# Design review of a nanobody against RelE

An arginine projects from a strand of the bacterial addiction module toxin RelE, where the starting nanobody meets it with both a salt bridge and a hydrogen bond. The rest of the site mixes hydrophobic strand residues, further charges and a loop bearing a tyrosine. All structures and binding effects here are a prediction model's plausible estimates, and none has been measured.

Target sequence: MALKLDLERRARDFLDGLPAKQFRQVAVRLFDLLRDPDAPDTSALKNSPYRRADVGEYRIVYRVAVDVLIVPLVGRIYGG

Starting binder sequence: EVQLVESGGGVVQPGGSLRLSCAASGFTFSDNYMYWYRQAAGIERELIASITGDGTASYVDSVKGRFTISRDNSENTMYLQMNSLRAEDTGLYYCAREDVVLGPDIEYYGYWGQGTLVTVSS

Predicted starting complex, target first:
């Protein structure tokens, strides 16, 4: 069963603001999540239906709602 | 203050229909994905349907083809039309709004109504 990708507005806006190389890096990670949203290199967020996956300096927050992978948030991992 | 109020539950016979409503306030309804969950006695609450801000719906297999989720963004209201009801559909039905916020860690906020009871009995 194939998952559909749904980027919420703030996640889409964040991606639209990335340089092309970083955009492609995150997009490849999103396609990997569509294939395997529970891969070992992802983590469940405690007490929530959401999961987290990292790619380079970026973090993708997502959930699977039936047959949709919903992404409410993509952001930069905090740095000093 | 986020508030969600479910209504429309009741007692129906198998094969019957009900329409649930979820009245929302305290947030920008049209920007938010909304969810219906149900909870039968002795079972953990389960997601049964979701709807995006622009109206794209998804359903678990057990309700697909029988239930229809919809929203009216001008009325800040979500609906669940339930047809061909079965005894296993009996339970407390909740609408939900969920949010995640980026801080030092990721924070999850779940907002729920009090639920509306659906009883399908022969």
């Amino acid at each position: 069963m194939a998952l559909k990708l749904d980027l919420e507005r703030r996640a889409r806006d964040f991606l639209d603001g990335l340089p092309a190389k970083q955009f492609r890096q995150v997009a490849v990670r999103l396609f990997d999540l569509l294939r395997d949203p529970d891969a070992p290199d992802t983590s469940a967020l405690k007490n929530s239906p959401y999961r987290r996956a990292d790619v380079g300096e970026y973090r993708i927050v997502y959930r699977v709602a039936v047959d949709v992978l919903i992404v409410p948030l993509v952001g930069r991992i905090y740095g000093g | 203050e986020v508030q969600l109020v479910e209504s429309g539950g009741g007692v129906v016979q198998p094969g019957g229909s009900l329409r649930l409503s979820c009245a929302a306030s305290g947030f920008t309804f049209s920007d938010n994905y909304m969810y219906w969950y149900r909870q039968a006695a002795g079972i953990e609450r389960e997601l049964i349907a979701s709807i995006t801000g622009d109206g794209t719906a998804s359903y678990v297999d057990s309700v697909k083809g029988r239930f229809t989720i919809s929203r009216d963004n001008s009325e800040n209201t979500m609906y669940l039309q339930m047809n061909s009801l079965r005894a296993e559909d009996t339970g407390l039905y909740y609408c939900a709004r969920e949010d995640v916020v980026l801080g030092p860690d990721i924070e999850y906020y779940g907002y729920w109504g009090q639920g509306t009871l659906v009883t399908v009995s022969s």

Numbering runs sequentially along each chain, without an antibody scheme, and all substitutions are in the binder. The arginine is target Arg63, and its partners are binder Glu98 and Tyr37.

Variant 1. The model says Tyr59Trp leaves the interface about as strong as before. This CDR2 position only grazes target Val66 with either side chain, so the larger ring finds nothing more to hold. The starting sequence remains the working design.

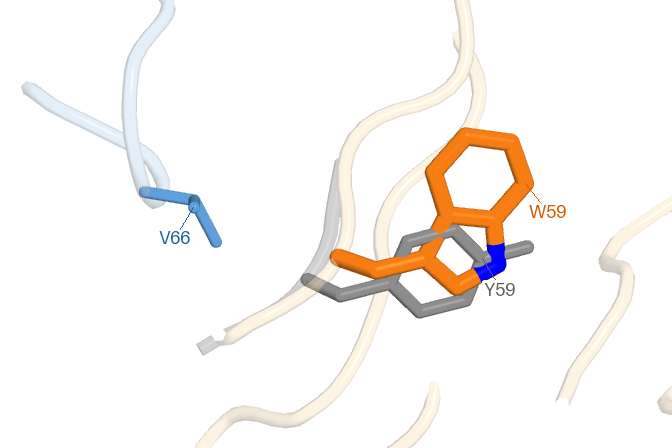
Tyr59Trp beside target Val66, with the old side chain gray, the new one orange and the target blue. Throughout, dashed lines are the polar contacts of just the one model drawn; the discussion ignores those that don't recur across predictions.

Variant 2. For predicted binding, Tyr108Phe is inconsequential. Either ring at this CDR3 position lies against target Ser48, Pro49 and Tyr50, and binder Glu98 picks up a contact with that same tyrosine. The hydroxyl appears dispensable, but the substitution is not kept.

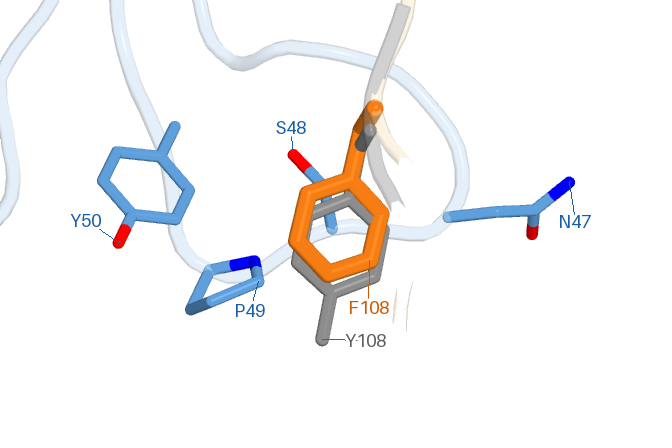
Tyr108Phe with target Asn47, Ser48, Pro49 and Tyr50.

Variant 3. As I read the prediction, Thr52Lys/Tyr108Asn is a loss for binding. Beforehand, Thr52 in CDR2 brushes target Asp6 and binder Tyr108 covers the loop around target Pro49; afterwards, the binder cannot be placed reliably. Removing the ring or adding a long, charged lysine could each be responsible.

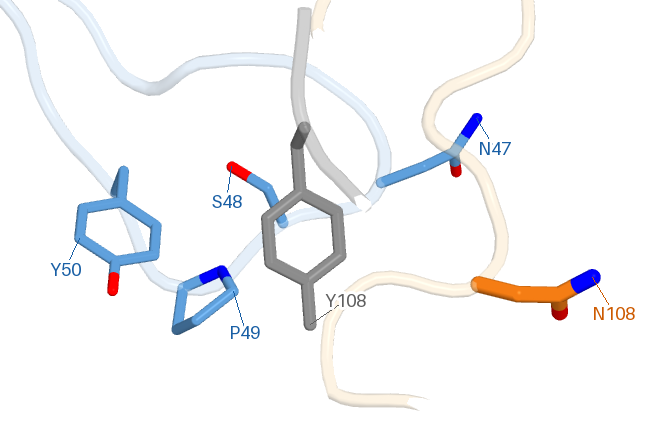
Tyr108Asn overlaid on the earlier pose, near target Ser48, Pro49 and Tyr50.

Variant 4. Val100Asp is worth a look, because it impairs predicted binding. Val100 in CDR3 nestles among target Tyr50, Val61, Pro72 and Leu73, while its backbone hydrogen-bonds to target Arg10. The variant has no dependable pose, but burying a carboxylate in that hydrophobic patch is probably costly.

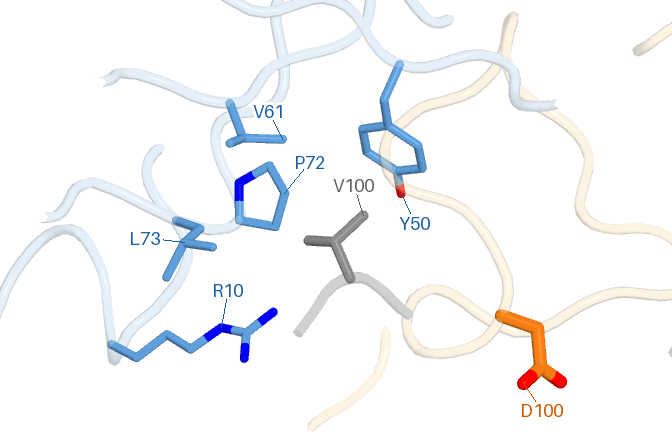
Val100Asp overlaid on the earlier pose, among target Tyr50, Val61, Pro72 and Leu73.

Variant 5. According to the prediction, Glu98Ile makes the binder worse at holding the target. The CDR3 glutamate forms the salt bridge with target Arg63, which isoleucine cannot supply. Losing that charge pair is a likely cause, although the new contacts are uncertain.

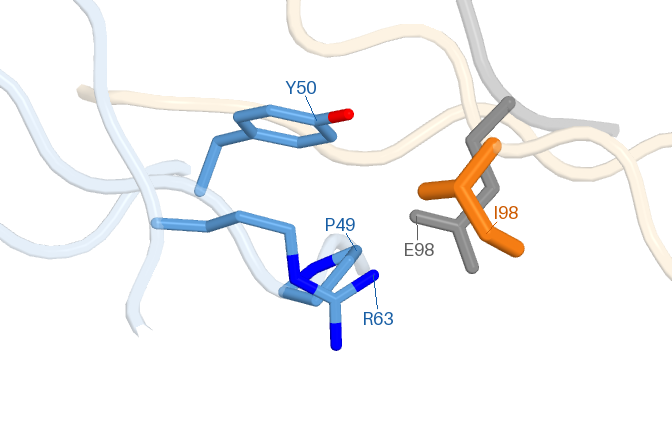
Glu98Ile overlaid on the earlier pose, near target Tyr50 and Arg63.

Variant 6. The model says Ser58Asn/Tyr108Asp greatly weakens the interface. In the working design, Ser58 in CDR2 rests on target Val66 and hydrogen-bonds to target Asp67, while binder Tyr108 lies along target residues 48 to 50. No trustworthy arrangement emerges for the variant, and this pair alone cannot show which substitution does the damage.

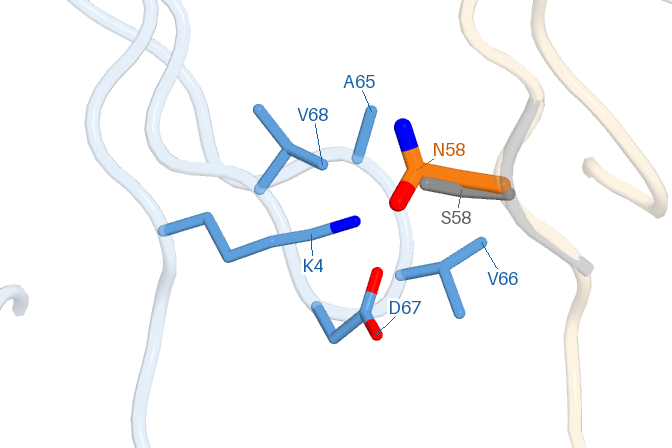
Ser58Asn overlaid on the earlier pose, near target Val66 and Asp67.

Variant 7. For binding to the target, Asp99Gln/Val100Gln is predicted to be harmful. These CDR3 substitutions remove the charge that pairs with target Arg10 and put a polar amide where valine meets the hydrophobic patch. Either could matter, and the modelled complex is too uncertain to tell them apart.

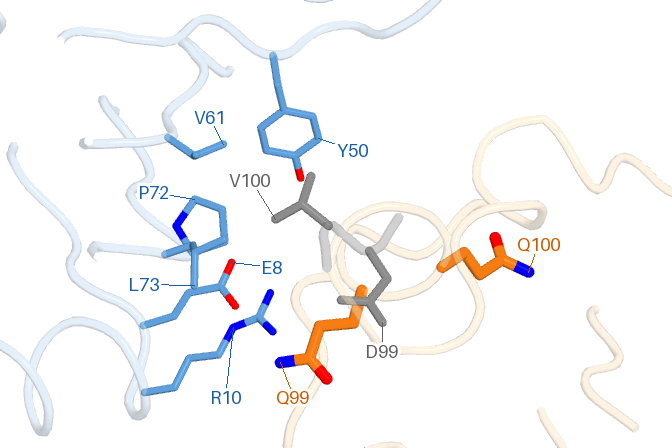
Asp99Gln/Val100Gln overlaid on the earlier pose, near target Arg10, Tyr50, Val61 and Leu73.

Variant 8. The way I see it, Val100Phe is a non-event for predicted binding. The ring keeps valine's hydrophobic partners and reaches target Leu45, but the backbone hydrogen bond to target Arg10 goes and the pose shifts. Binder Tyr35 gains a hydrogen bond to target Glu8, and binder Glu98 gains contact with target Tyr50 while losing its salt bridge. Binder Leu47 and Ser58 also lose their packing against target Ala65 and Val66, respectively. Gains and losses appear to cancel, and valine stays.

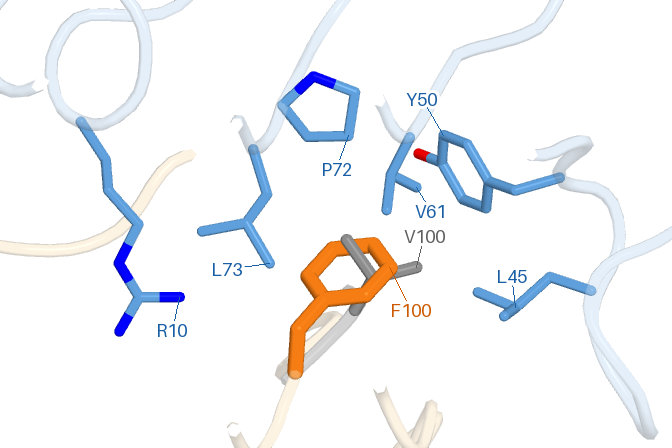
Val100Phe among target Leu45, Tyr50, Val61, Pro72 and Leu73.

Variant 9. Ser58Asn deserves a look, because it hardly moves predicted binding. Asparagine still rests on target Val66 but drops the hydrogen bond to target Asp67, while binder Glu98 gains contact with target Tyr50. This tolerance points to Tyr108Asp as the main liability in variant 6.

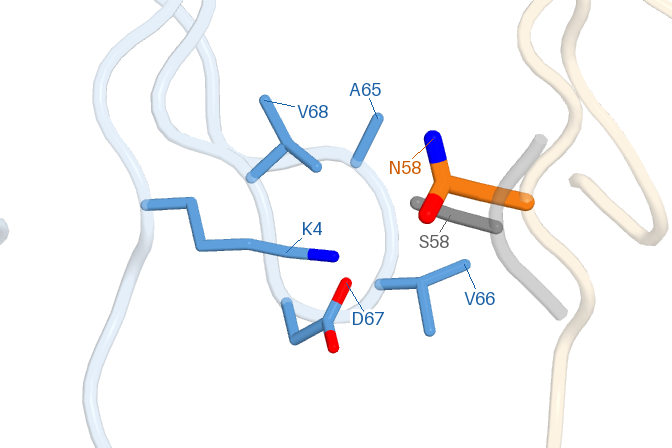
Ser58Asn with target Ala65, Val66 and Asp67.

Variant 10. According to the prediction, Asp99Gln makes the binder no better or worse at holding the target. The salt bridge to target Arg10 disappears, and glutamine finds no lasting partner. Binder Val100 loses touch with target Val61, while binder Glu98 meets target Tyr50. The bridge seems expendable, which makes Val100Gln the likelier cause of the loss in variant 7.

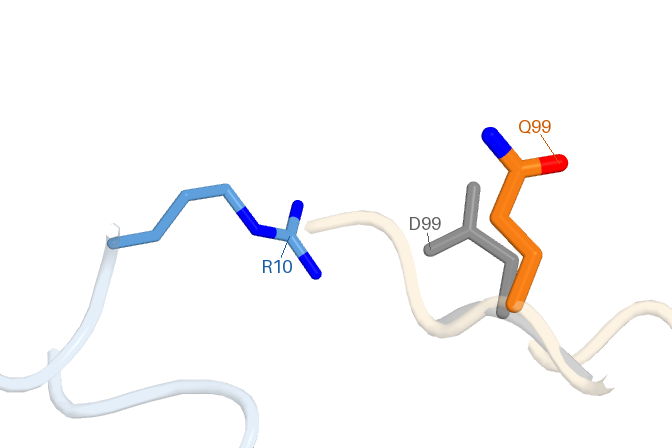
Asp99Gln beside target Arg10.

Variant 11. The model says Tyr59Ile strengthens the interface. Like tyrosine and tryptophan, isoleucine only skims target Val66, so the contacts do not explain the gain. Ile59 enters the working design.

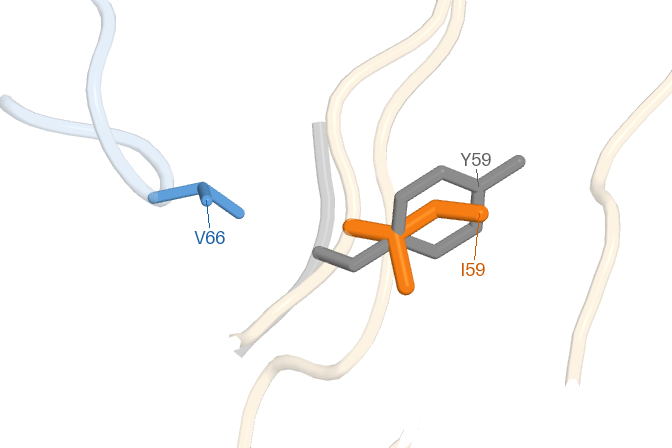
Tyr59Ile beside target Val66.

Variant 12. For predicted binding, Asp99Leu is very harmful. The charge that pairs with target Arg10 is removed, and the binder has no convincing placement. Glutamine gives up the same bridge without penalty, so the trouble may lie in putting a hydrophobic side chain at a polar position.

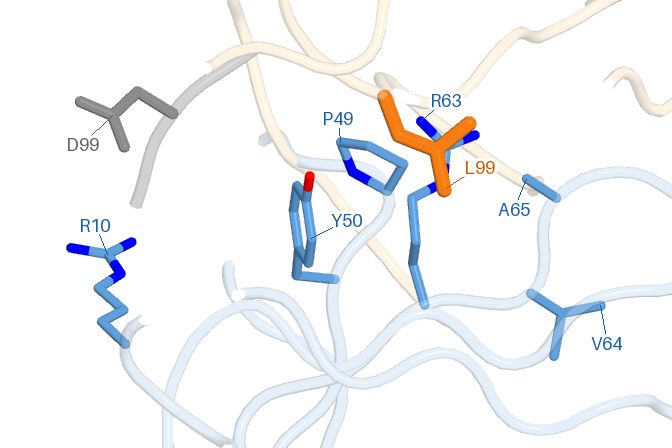
Asp99Leu overlaid on the earlier pose, with target Arg10, Tyr50 and Arg63.

Variant 13. As I read the model, Glu98Asp/Leu102Phe is a gain for binding. The shorter acid keeps the salt bridge to target Arg63 and adds both packing and a hydrogen bond with target Tyr50. Further along CDR3, leucine contacts only target Leu73, whereas phenylalanine spreads across target Arg59, Val61, Leu73, Val74 and Gly75. Binder Tyr35 also settles against target Arg63 and Ile70. Better polar geometry and broader coverage of the strands may both contribute, but neither substitution is tested alone. Both are carried forward.

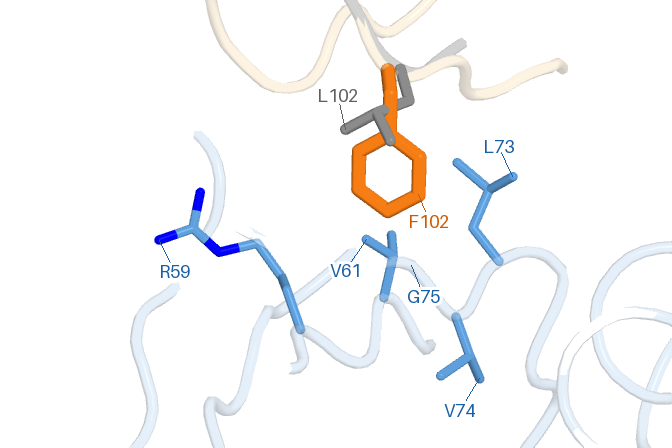
Leu102Phe with target Arg59, Val61, Leu73, Val74 and Gly75.

Variant 14. Ile106Tyr/Tyr108Met merits a look, because it severely impairs predicted binding. Ile106 in CDR3 fits against target Leu45, Arg52, Arg59 and Val61, where tyrosine may be too bulky. Methionine, meanwhile, removes the ring lying on the target's Pro49 loop. With two changes and no reliable pose, the cause stays unassigned.

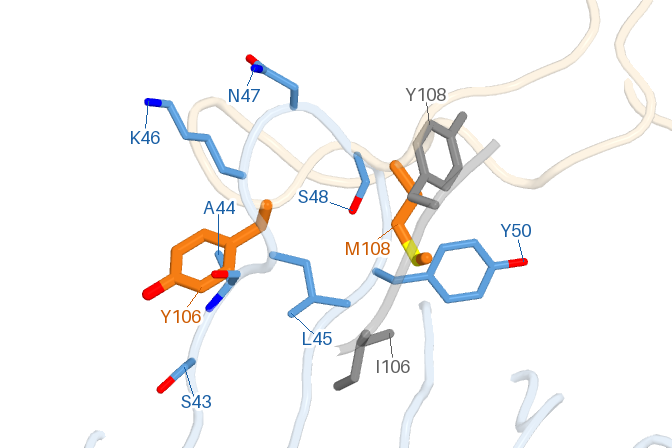
Ile106Tyr/Tyr108Met overlaid on the earlier pose, near target Leu45, Ser48 and Tyr50.

Variant 15. According to the prediction, Tyr108His makes the binder far worse at holding the target. Histidine still lies against target Ser48, Pro49 and Tyr50 and even adds a hydrogen bond to the serine, so the contacts do not account for the loss. Since phenylalanine is tolerated, the position may need a larger, less polar ring than histidine's.

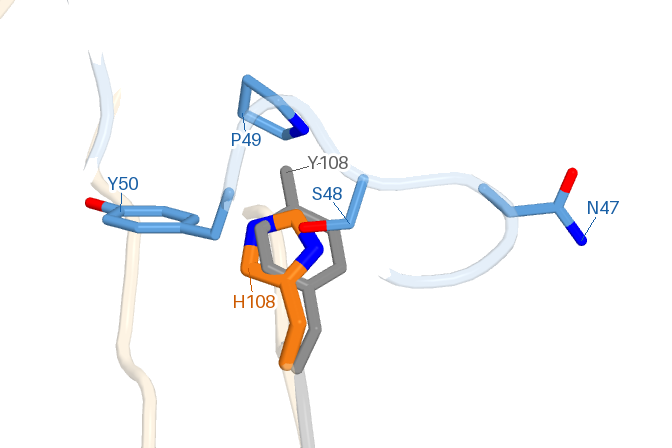
Tyr108His with target Asn47, Ser48, Pro49 and Tyr50.

Variant 16. The model says Thr52Ser strengthens the interface. This CDR2 residue loses a methyl group and keeps its hydroxyl, with only glancing contact to target Asp6 either way. The contacts offer no reason for the improvement. Ser52 joins the working design.

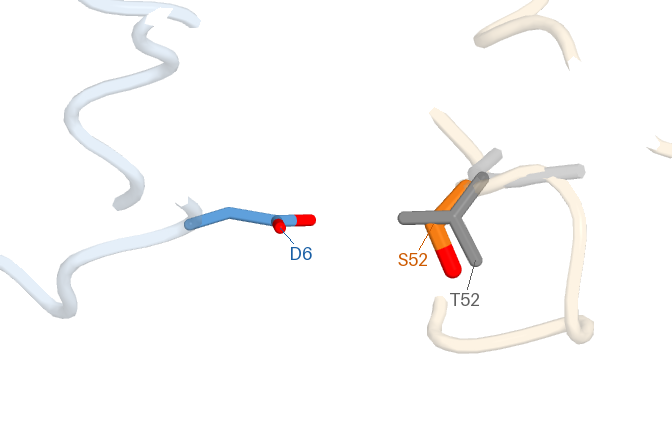
Thr52Ser beside target Asp6.

The best design overall carries Thr52Ser/Tyr59Ile/Glu98Asp/Leu102Phe. Its predicted binding is far better than that of the starting sequence, and its interface is modelled with confidence.

Final binder sequence: EVQLVESGGGVVQPGGSLRLSCAASGFTFSDNYMYWYRQAAGIERELIASISGDGTASIVDSVKGRFTISRDNSENTMYLQMNSLRAEDTGLYYCARDDVVFGPDIEYYGYWGQGTLVTVSS

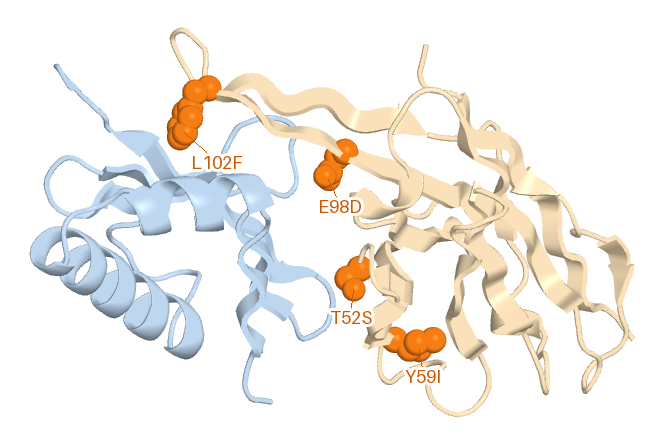
The final complex, with the target pale blue, the binder pale orange and side chains that differ from the start as orange spheres.

The predictions favor a binder whose CDR3 carries most of the interface, combining an acid for target Arg63 with hydrophobic cover for the nearby strands and loop. In the binder, that means aspartate at 98 together with phenylalanine at 102, a nonpolar residue such as valine at 100, and tyrosine or phenylalanine at 108. Binder Ile106 is well packed, though never varied alone.

Outside CDR3, the modelled interface draws support from binder Tyr33 on target Asp6, binder Tyr35 and Tyr37 on target Arg63, and binder Leu47, Ser58 and Val60 around target Val66. Serine at binder position 52 and isoleucine at 59 are favored for reasons the contacts leave open. The predictions argue against a hydrophobic replacement for the binder's acid at 98, leucine at 99, an acidic or probably even a neutral polar residue at 100, and histidine or, less certainly, a nonaromatic side chain at 108.